# Design review: an antibody Fv against an XRE family regulator

This site on a bacterial XRE family transcriptional regulator posed a mixed chemical problem: covering exposed leucine, valine and proline side chains while satisfying a neighbouring aspartate and several polar groups.

Target sequence: MHLQSGETLRALMKQRGFSMARMGRYAGVSQSFIHRLCTGEKRSCKPRTAEHIAEALDVPVSLLFVLKESPTRGRNVHGSSTRKGSAA

Starting Fv: VH: QVQLVQSGAEVKKPGASVKVSCKASGYSIADLIINWVRQATGQGLEWMGGMDAAKGLIGYAQKFQGRVTMTTNTAISTAYMELSSLRSEDTAVYYCVREFRFKAGSGYVVALLPWGQGTLVTVSS VL: QSVLTQPPSASGTPGQRVTISCSGSSSNIGSNHVSWYQQLPGTAPKLLIYSNYLRLSGVPDRFSGSKSGTSASLAIGGLQSEDEADYYCAAADNSVTLMTVFGGGTRLTVL

Here is the predicted structure of the unmutated complex.
């Protein structure tokens, strides 16, 4: 799944009182990973990580992350994935 | 995931009141910001008011001030909009909708989703 | 009638780009972000765009939004027949607690 805006993520975290460390613990990723999402240095994460972030912030996943697979040739494998969270 | 299910269509006479319900599933209504928006046949969307029960905040559109009342019953996760002194011009579909509101930079973002299915209220003699 | 001003109608042919304007004031669009809603006949509105330009998941990238001053614009590129719908802009308004204001709506016809 792809984060649409690191600025939006940061704004929602501020509103809900989530530090990057606390969000990392909640979502099961490092504080550094959350920081890179917020700065835009990282845009992709696992569907389950996206769900945990959205749950922590009490917003639908569709507000923060793109649910549709990006267009790729052929199958959804890892870097593209077939049975992965594509159904997510 | 929140879903909003509204009460059924109503037929009212001028001068009566109507109370439309909006039941939230999957979440407590007390944790939601709920807006009420109406739409007369062939017309645009018209904001009536909004409620943030957790913060004790209610706002009403000036046009409806004094006629509209928004309440909640948290025990059954239901929001209500009551409109009194009905007129034929109040014939419309009434929607409840969840609002996400947050500050981004210097201004507020408002995103309205999900919408209830709508409740047709017909006011006729 | 509506607080935000939109043209009442717009039209285009398949493949064209159509732009729908939305004009407000300093208390709404001038201070706050814009969202856009699509309403198909007989259905509730659906959120397309929030925070001026961010598409909700599942919205095609041929939909784009922008804001300048007290005005906003929705552009639909590569117009398709399923885009025929009513479109509404909305924003917070600072004059009333929790107030959201809407445009009057634009009916888009695909010719």
């Amino acid at each position: 799944m792809h984060l649409q805006s690191g600025e939006t993520l940061r704004a929602l975290m501020k509103q809900r009182g989530f530090s990057m460390a606390r969000m990392g613990r909640y979502a099961g990723v490092s504080q550094s990973f959350i920081h890179r999402l917020c700065t835009g240095e990282k845009r992709s994460c696992k569907p389950r990580t996206a769900e945990h972030i959205a749950e922590a912030l009490d917003v639908p996943v569709s507000l923060l992350f793109v649910l549709k697979e990006s267009p790729t040739r052929g199958r959804n494998v890892h870097g593209s994935s077939t049975r992965k969270g594509s159904a997510a | 995931q929140v879903q909003l299910v509204q009460s059924g269509a109503e037929v009212k006479k001028p001068g009566a009141s109507v109370k439309v319900s909006c039941k939230a599933s999957g979440y407590s209504i007390a944790d939601l910001i709920i807006n009420w928006v109406r739409q007369a046949t062939g017309q645009g969307l018209e904001w009536m008011g909004g409620m943030d029960a957790a913060k004790g905040l209610i706002g009403y559109a000036q046009k409806f001030q004094g006629r509209v009342t928004m309440t909640t019953n948290t025990a059954i996760s239901t929001a209500y909009m009551e409109l009194s002194s009905l007129r034929s011009e109040d014939t419309a579909v009434y929607y409840c909708v969840r609002e996400f509101r947050f500050k981004a930079g210097s201004g507020y973002v408002v995103a309205l989703l999900p919408w209830g299915q709508g409740t047709l209220v017909t006011v006729s003699s | 009638q509506s607080v935000l001003t939109q043209p009442p109608s717009a039209s285009g042919t398949p493949g064209q780009r159509v732009t729908i304007s939305c004009s407000g004031s300093s208390s709404n669009i001038g201070s706050n972000h814009v969202s856009w809603y699509q309403q198909l006949p007989g259905t509730a509105p659906k959120l397309l765009i929030y925070s001026n330009y961010l598409r909700l998941s599942g919205v095609p990238d041929r939909f784009s939004g922008s804001k300048s001053g007290t005005s906003a614009s929705l552009a639909i590129g590569g117009l398709q027949s399923e885009d025929e719908a009513d479109y509404y802009c909305a924003a917070a308004d600072n004059s009333v607690t929790l107030m959201t204001v809407f445009g009057g709506g634009t009916r888009l016809t695909v010719l």

All structures and binding effects were computed, not measured. Numbering is sequential along each chain rather than following an antibody scheme.

Initially, heavy-chain Phe100 covered target Val59, Pro60 and Leu63, heavy-chain Phe102 lay against target Thr8 and Leu12, and heavy-chain Tyr27 and Arg98 held target Asp58. Light-chain CDR-L2 ran along target Gln4, Ser5, Ser62, Leu63 and Val66. Each variant was built on the baseline, the best design up to that point.

## 1. Heavy-chain Leu113Ile, light-chain Ser57Arg

According to the structural model, this pair decreased binding. In CDR-L2, Arg57 kept the backbone hydrogen bond to target Ser62 and additionally reached target Leu67 and Ala87. However, the pose shifted, and Ile113 in CDR-H3 lost leucine's faint contact with target Pro60 and Leu63. Neither substitution was kept.

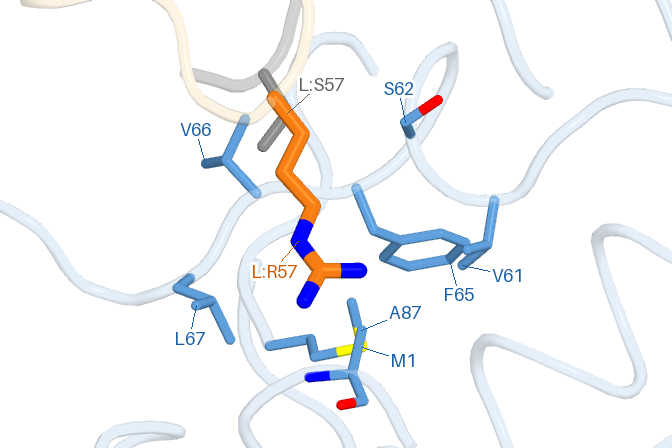
Light-chain Ser57Arg, with the old side chain gray, the new one orange, and target residues including Ser62, Val66 and Leu67 blue. Each close-up shows one of several predicted models, with close polar atoms joined by dashes; only those that persist from model to model count as bonds in the text.

## 2. Heavy-chain Phe102Trp

Once Phe102Trp was introduced, the Fv became a tighter predicted binder and the new baseline. This CDR-H3 residue still met target Thr8 and Leu12, and heavy-chain Leu113 settled against target Leu63. The broader indole probably covered the helix surface more fully.

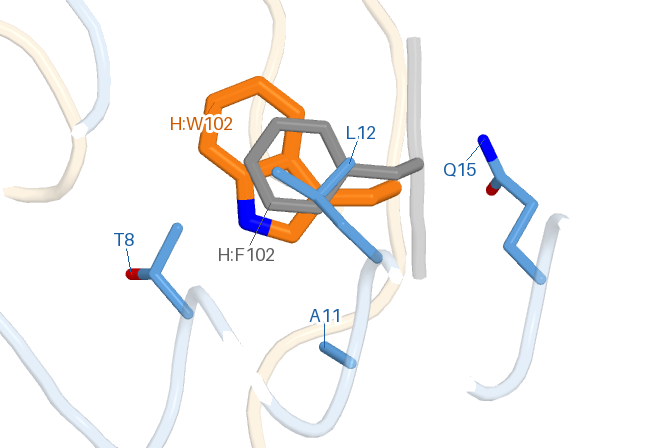
Heavy-chain Phe102Trp beside target Thr8, Ala11, Leu12 and Gln15.

## 3. Light-chain Leu54Gln/Leu56Val/Ser57Phe

Per the model, these substitutions severely impaired recognition. The original residues had touched target Ser5, Ser62, Leu63 and Val66. The variant could not be placed reliably, so no contacts were available to explain the loss.

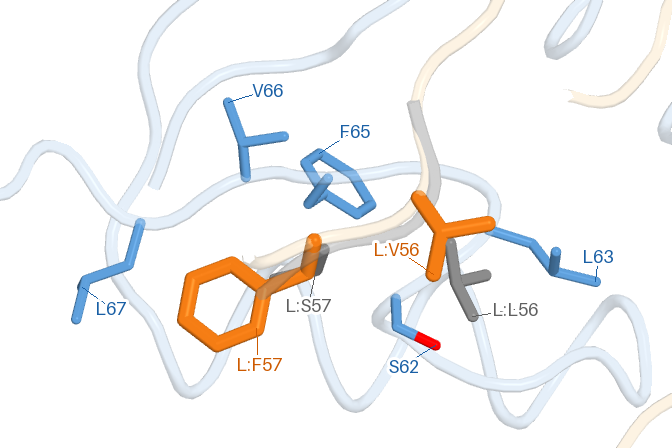
Light-chain Leu56Val/Ser57Phe near target Ser62, Leu63 and Val66.

## 4. Heavy-chain Ala54Gly/Trp102Phe

The prediction for this variant was weaker binding. Position 54 in CDR-H2 stayed clear of the target. Phe102 still met target Thr8 and Leu12, but heavy-chain Leu113 lost its packing against target Leu63. Reversing the earlier gain was the likely cause, although glycine may have contributed.

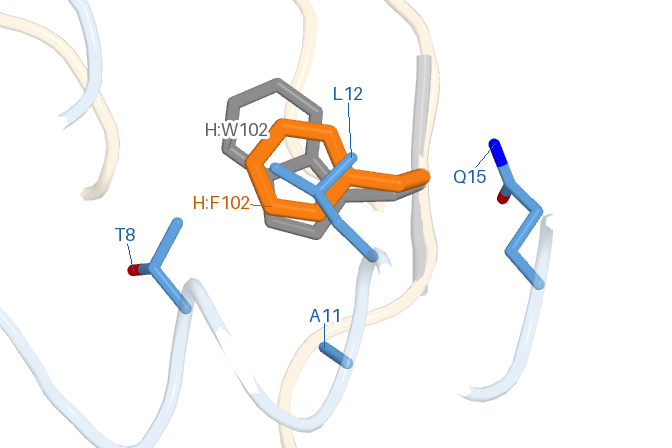
Heavy-chain Trp102Phe near target Thr8 and Leu12, with the old binder overlaid on the new pose.

## 5. Heavy-chain Ala111Tyr

Against the target, the Ala111Tyr form was predicted to perform worse than the baseline. Alanine in CDR-H3 had only grazed target Leu63. Tyrosine pressed against it, as did heavy-chain Trp102, while heavy-chain Leu113 and light-chain Leu56 lost that contact. Heavy-chain Arg98 also lost its hydrogen bond to the target Asp58 backbone. The ring apparently displaced useful neighbours.

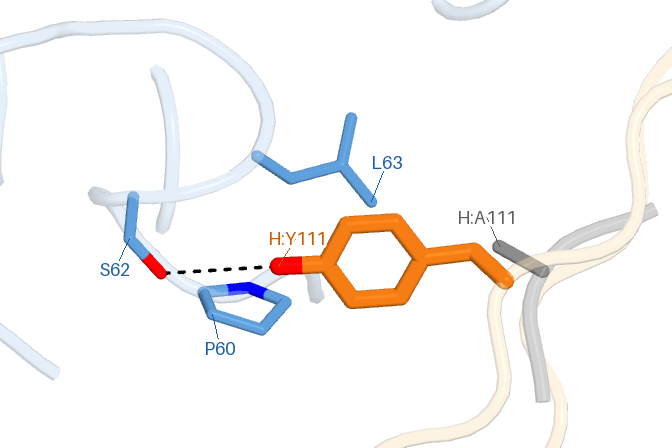
Heavy-chain Ala111Tyr beside target Pro60, Ser62 and Leu63.

## 6. Heavy-chain Arg101Met/Leu113Pro, light-chain Arg55Leu

According to the model, this combination greatly decreased binding. Met101 and Leu55 preserved their backbone hydrogen bonds to target Gln15 and Gln4, respectively. Pro113 gave up leucine's packing against target Pro60 and Leu63, making it the likeliest cause, though it was not tested alone.

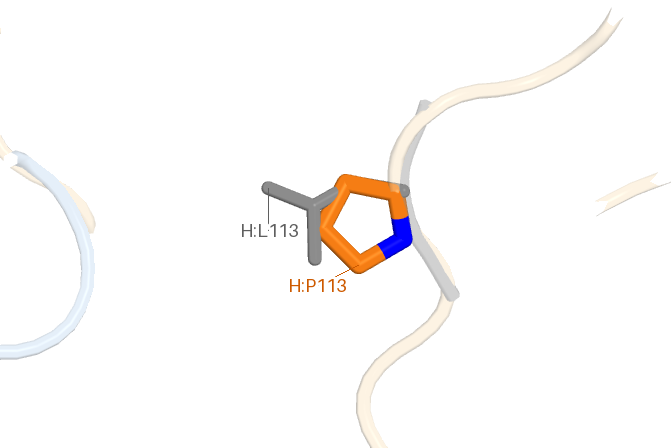
Heavy-chain Leu113Pro, with the old binder overlaid on the new pose and no target residue close enough to draw.

## 7. Heavy-chain Trp102Ile, light-chain Leu56Tyr

With these substitutions, the Fv became a much weaker predicted binder. Ile102 reached target Leu12 but no longer Thr8, consistent with a preference for a broad ring. Tyr56 retained leucine's partners, but neighbouring light-chain Ser57 lost its backbone bond to target Ser62 and its contact with Val66. Either change could have been responsible.

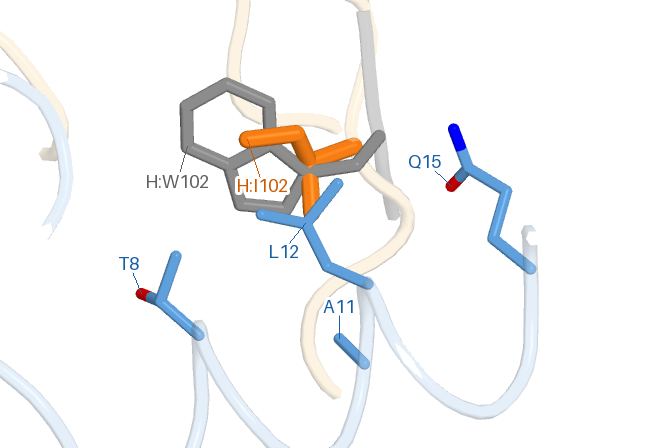
Heavy-chain Trp102Ile beside target Thr8 and Leu12.

## 8. Heavy-chain Arg98Gln, light-chain Leu54Tyr/Ser57Val

Per the model, this set sharply impaired recognition. Neutral glutamine could not reproduce the salt bridge from Arg98 to target Asp58. Yet no dependable pose emerged, and the light-chain changes, at positions that had met target Ser5, Ser62 and Val66, may also have mattered.

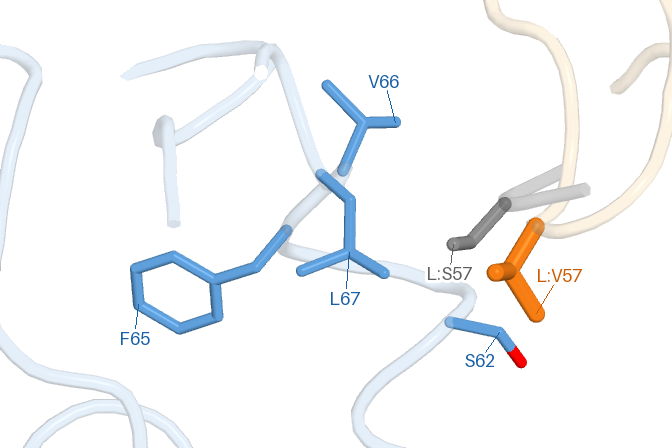
Light-chain Ser57Val, laid onto the earlier pose, near target Ser62 and Val66.

## 9. Heavy-chain Leu113Asn

The verdict on Leu113Asn was much weaker predicted binding. Leucine had rested against target Pro60 and Leu63, whereas asparagine merely brushed Pro60. New contact between heavy-chain Trp102 and target Leu63 did not compensate. Because the two side chains are similar in size, this isolated substitution suggested that the patch needed a nonpolar partner.

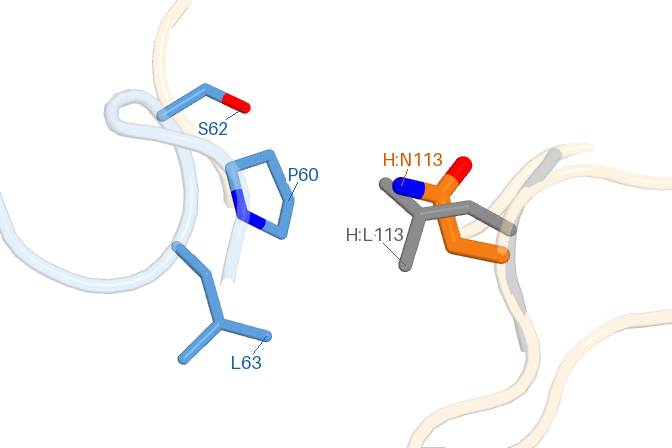
Heavy-chain Leu113Asn near target Pro60, Ser62 and Leu63.

## 10. Heavy-chain Trp102Gln, light-chain Ser57Asn

This form performed far worse than the baseline in the prediction. It removed the ring covering target Thr8 and Leu12 and enlarged the serine beside target Ser62 and Val66. Without a trustworthy pose, the structural cause remained uncertain.

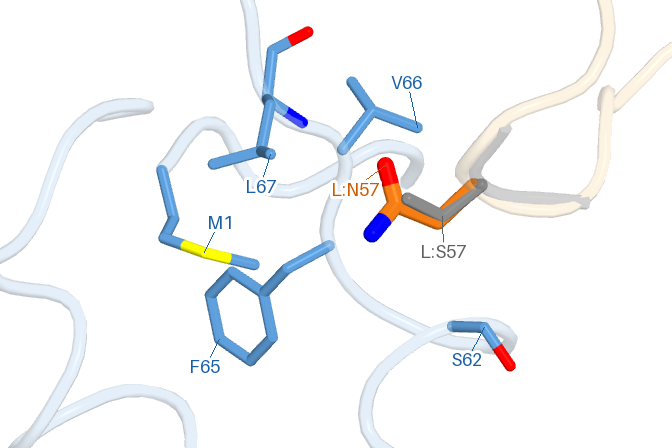
Light-chain Ser57Asn near target Ser62, Phe65 and Val66.

## 11. Heavy-chain Gly105Glu, light-chain Arg55Trp

According to the structural model, this pair increased binding, and both substitutions joined the baseline. Trp55 kept the backbone bond to target Gln4 and added packing against target Gln4, Val66, Ser70 and Arg73. In CDR-H3, where glycine had made no stable contact, Glu105 formed a backbone hydrogen bond to target Glu7 despite their like charges. The pose shifted, with heavy-chain Trp102 replacing Leu113 against target Leu63. The added indole surface plausibly helped, but neither substitution was isolated.

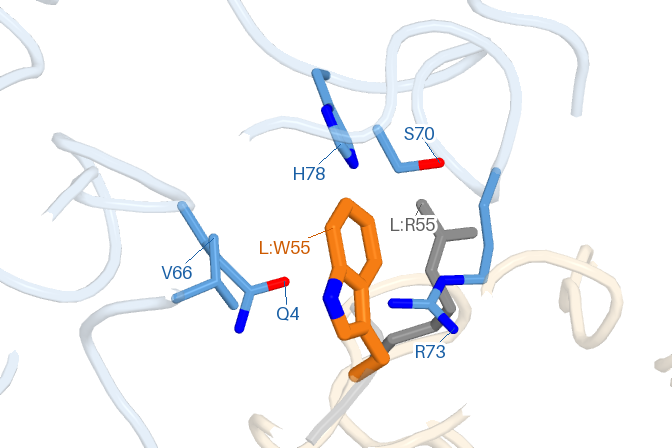
Light-chain Arg55Trp near target Gln4, Val66, Ser70 and Arg73, with the old binder overlaid on the new pose.

## 12. Heavy-chain Leu113Val, light-chain Leu54Val/Ser57Lys

Once these were introduced, predicted binding became far weaker. The valines shortened leucines near target Leu63, Gln4 and Ser5, while lysine added length and charge at the position facing target Ser62 and Val66. The model found no convincing placement, leaving the cause unresolved.

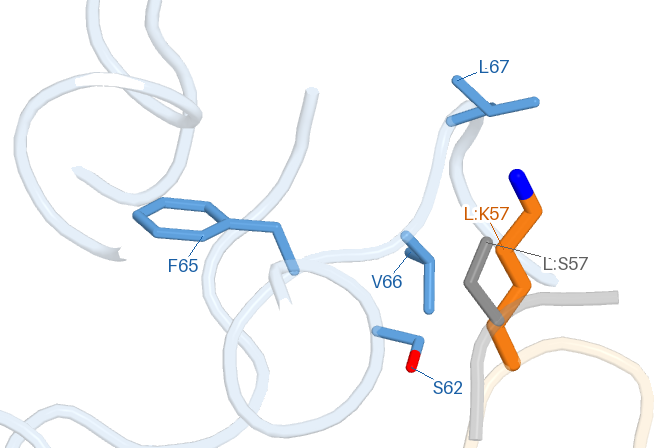
Light-chain Ser57Lys near target Ser62, Val66 and Leu67.

## 13. Heavy-chain Leu32Arg/Ala111Leu

Per the model, this pair probably left recognition about the same, and it was not kept. Arg32, at a previously unengaged CDR-H1 position, formed a salt bridge with target Asp58 and hydrogen bonds to the target Leu57 and Asp58 backbones. Leu111 covered target Leu63. However, the pose shifted, Arg32 approached like-charged target Arg16, and target Asp58 lost its bonds to heavy-chain Tyr27 and Arg98. Gains and losses apparently cancelled.

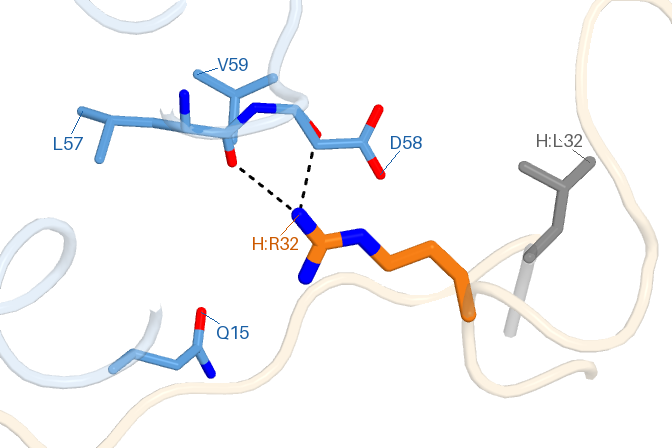
Heavy-chain Leu32Arg beside target Leu57, Asp58 and Val59.

## 14. Heavy-chain Glu105Tyr, light-chain Tyr50Phe/Leu54Thr

For this variant, the computed result was far poorer binding. The Fv adopted a different pose, with Tyr105 detached from target Glu7. Framework residue Phe50 lacked tyrosine's hydrogen bonds to target Gln4 and Leu63 and moved to Val59, while Thr54 left target Gln4 and Ser5 to bond with Arg16. The rearrangement obscured individual effects.

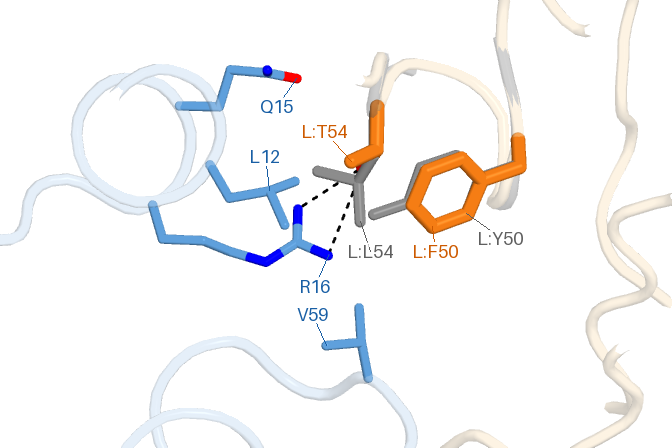
Light-chain Tyr50Phe/Leu54Thr near target Arg16 and Val59, with the old binder overlaid on the new pose.

## 15. Heavy-chain Tyr27Trp

The Tyr27Trp form was predicted to perform on a par with the baseline and was not adopted. Tryptophan in CDR-H1 only skimmed target Asp58, losing tyrosine's hydrogen bond and packing. Those contacts seemed dispensable, perhaps because heavy-chain Arg98 still paired with the carboxylate.

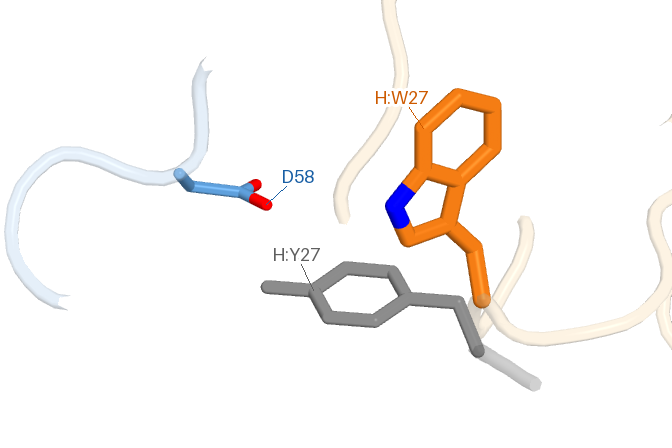
Heavy-chain Tyr27Trp beside target Asp58.

## 16. Heavy-chain Asp31Glu, light-chain Tyr50Phe/Tyr53His

According to the model, these substitutions increased binding, and all were carried forward. Position 31 in CDR-H1 made no lasting contact before or after. Phe50 shed tyrosine's hydrogen bonds but stayed against target Leu63, while His53 gave up contacts with target Val77 and His78 and just brushed Thr82.

In the shifted pose, heavy-chain Leu113 replaced Trp102 against target Leu63, and light-chain Trp55 reached target Arg83. Better seating may have outweighed the lost bonds, but the substituted residues' own contacts did not explain the gain.

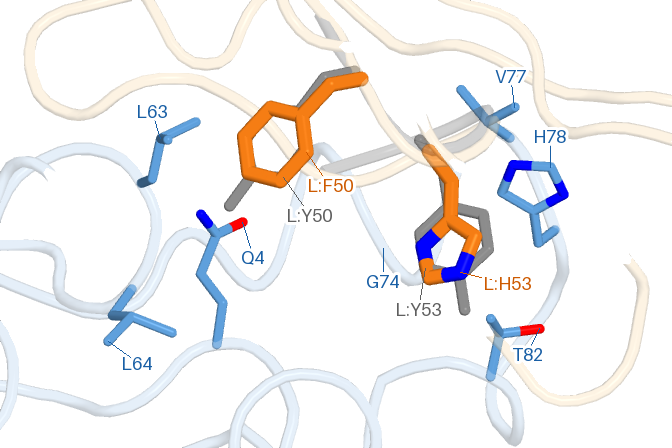
Light-chain Tyr50Phe/Tyr53His near target Leu63, Val77, His78 and Thr82.

## 17. Heavy-chain Arg98Ser/Phe100Pro/Leu113Phe

With this CDR-H3 set introduced, the Fv became a far weaker predicted binder. In a different pose, Ser98 lacked the salt bridge to target Asp58, and Pro100 lost target Val59 and Pro60. Both Pro100 and Phe113 still met target Leu63, suggesting that covering this leucine alone was insufficient.

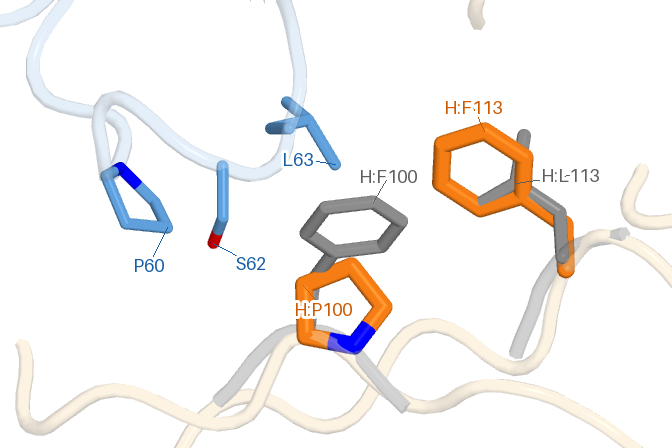
Heavy-chain Phe100Pro/Leu113Phe near target Pro60 and Leu63, with the old binder overlaid on the new pose.

## 18. Heavy-chain Phe100Ile, light-chain Leu54Ser

Per the model, this pair probably impaired recognition. Ile100 kept phenylalanine's partners, but Ser54 lost target Ser5 and scarcely reached Gln4. The pose shifted, removing packing by heavy-chain Glu105 and Leu113 against target Glu7 and Leu63, and by light-chain Trp55 against target Arg83. Either smaller side chain could have loosened the fit.

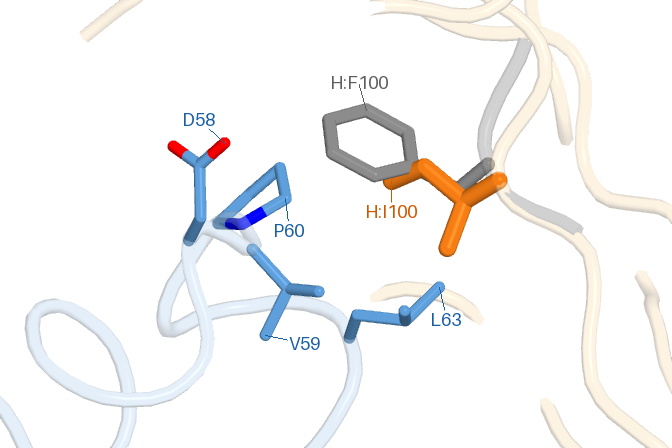
Heavy-chain Phe100Ile beside target Val59, Pro60 and Leu63.

## The resulting design and the target's preferences

Variant 16 was the best overall, with a confidently modelled interface and far better predicted binding than the start. It carried heavy-chain Asp31Glu/Phe102Trp/Gly105Glu and light-chain Tyr50Phe/Tyr53His/Arg55Trp.

Final sequence: VH: QVQLVQSGAEVKKPGASVKVSCKASGYSIAELIINWVRQATGQGLEWMGGMDAAKGLIGYAQKFQGRVTMTTNTAISTAYMELSSLRSEDTAVYYCVREFRWKAESGYVVALLPWGQGTLVTVSS VL: QSVLTQPPSASGTPGQRVTISCSGSSSNIGSNHVSWYQQLPGTAPKLLIFSNHLWLSGVPDRFSGSKSGTSASLAIGGLQSEDEADYYCAAADNSVTLMTVFGGGTRLTVL

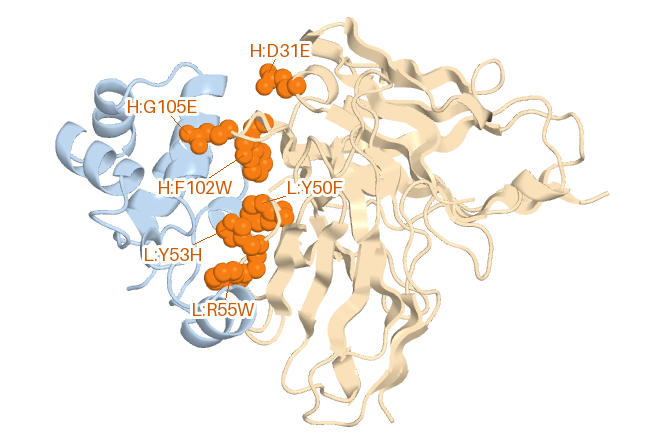
The final complex, with the target pale blue, the binder pale orange and side chains changed from the start as orange spheres.

The predictions most clearly favored heavy-chain Trp102, a broad aromatic over target Thr8 and Leu12, and nonpolar heavy-chain Leu113 beside target Leu63. Combined substitutions gave less direct support for cationic heavy-chain Arg98 at target Asp58 and aromatic heavy-chain Phe100 over target Val59, Pro60 and Leu63. The favored light-chain surface had a ring at 50, leucines at 54 and 56, tryptophan at 55, and a small serine at 57 whose backbone bonded to target Ser62.

The predictions disfavored asparagine at heavy-chain 113, tyrosine at heavy-chain 111, and combinations that shrank heavy-chain 102 or replaced light-chain Leu54 or Ser57. Overall, they favored adding aromatic surface where it left the hydrophobic core, salt bridge and backbone bonds in place.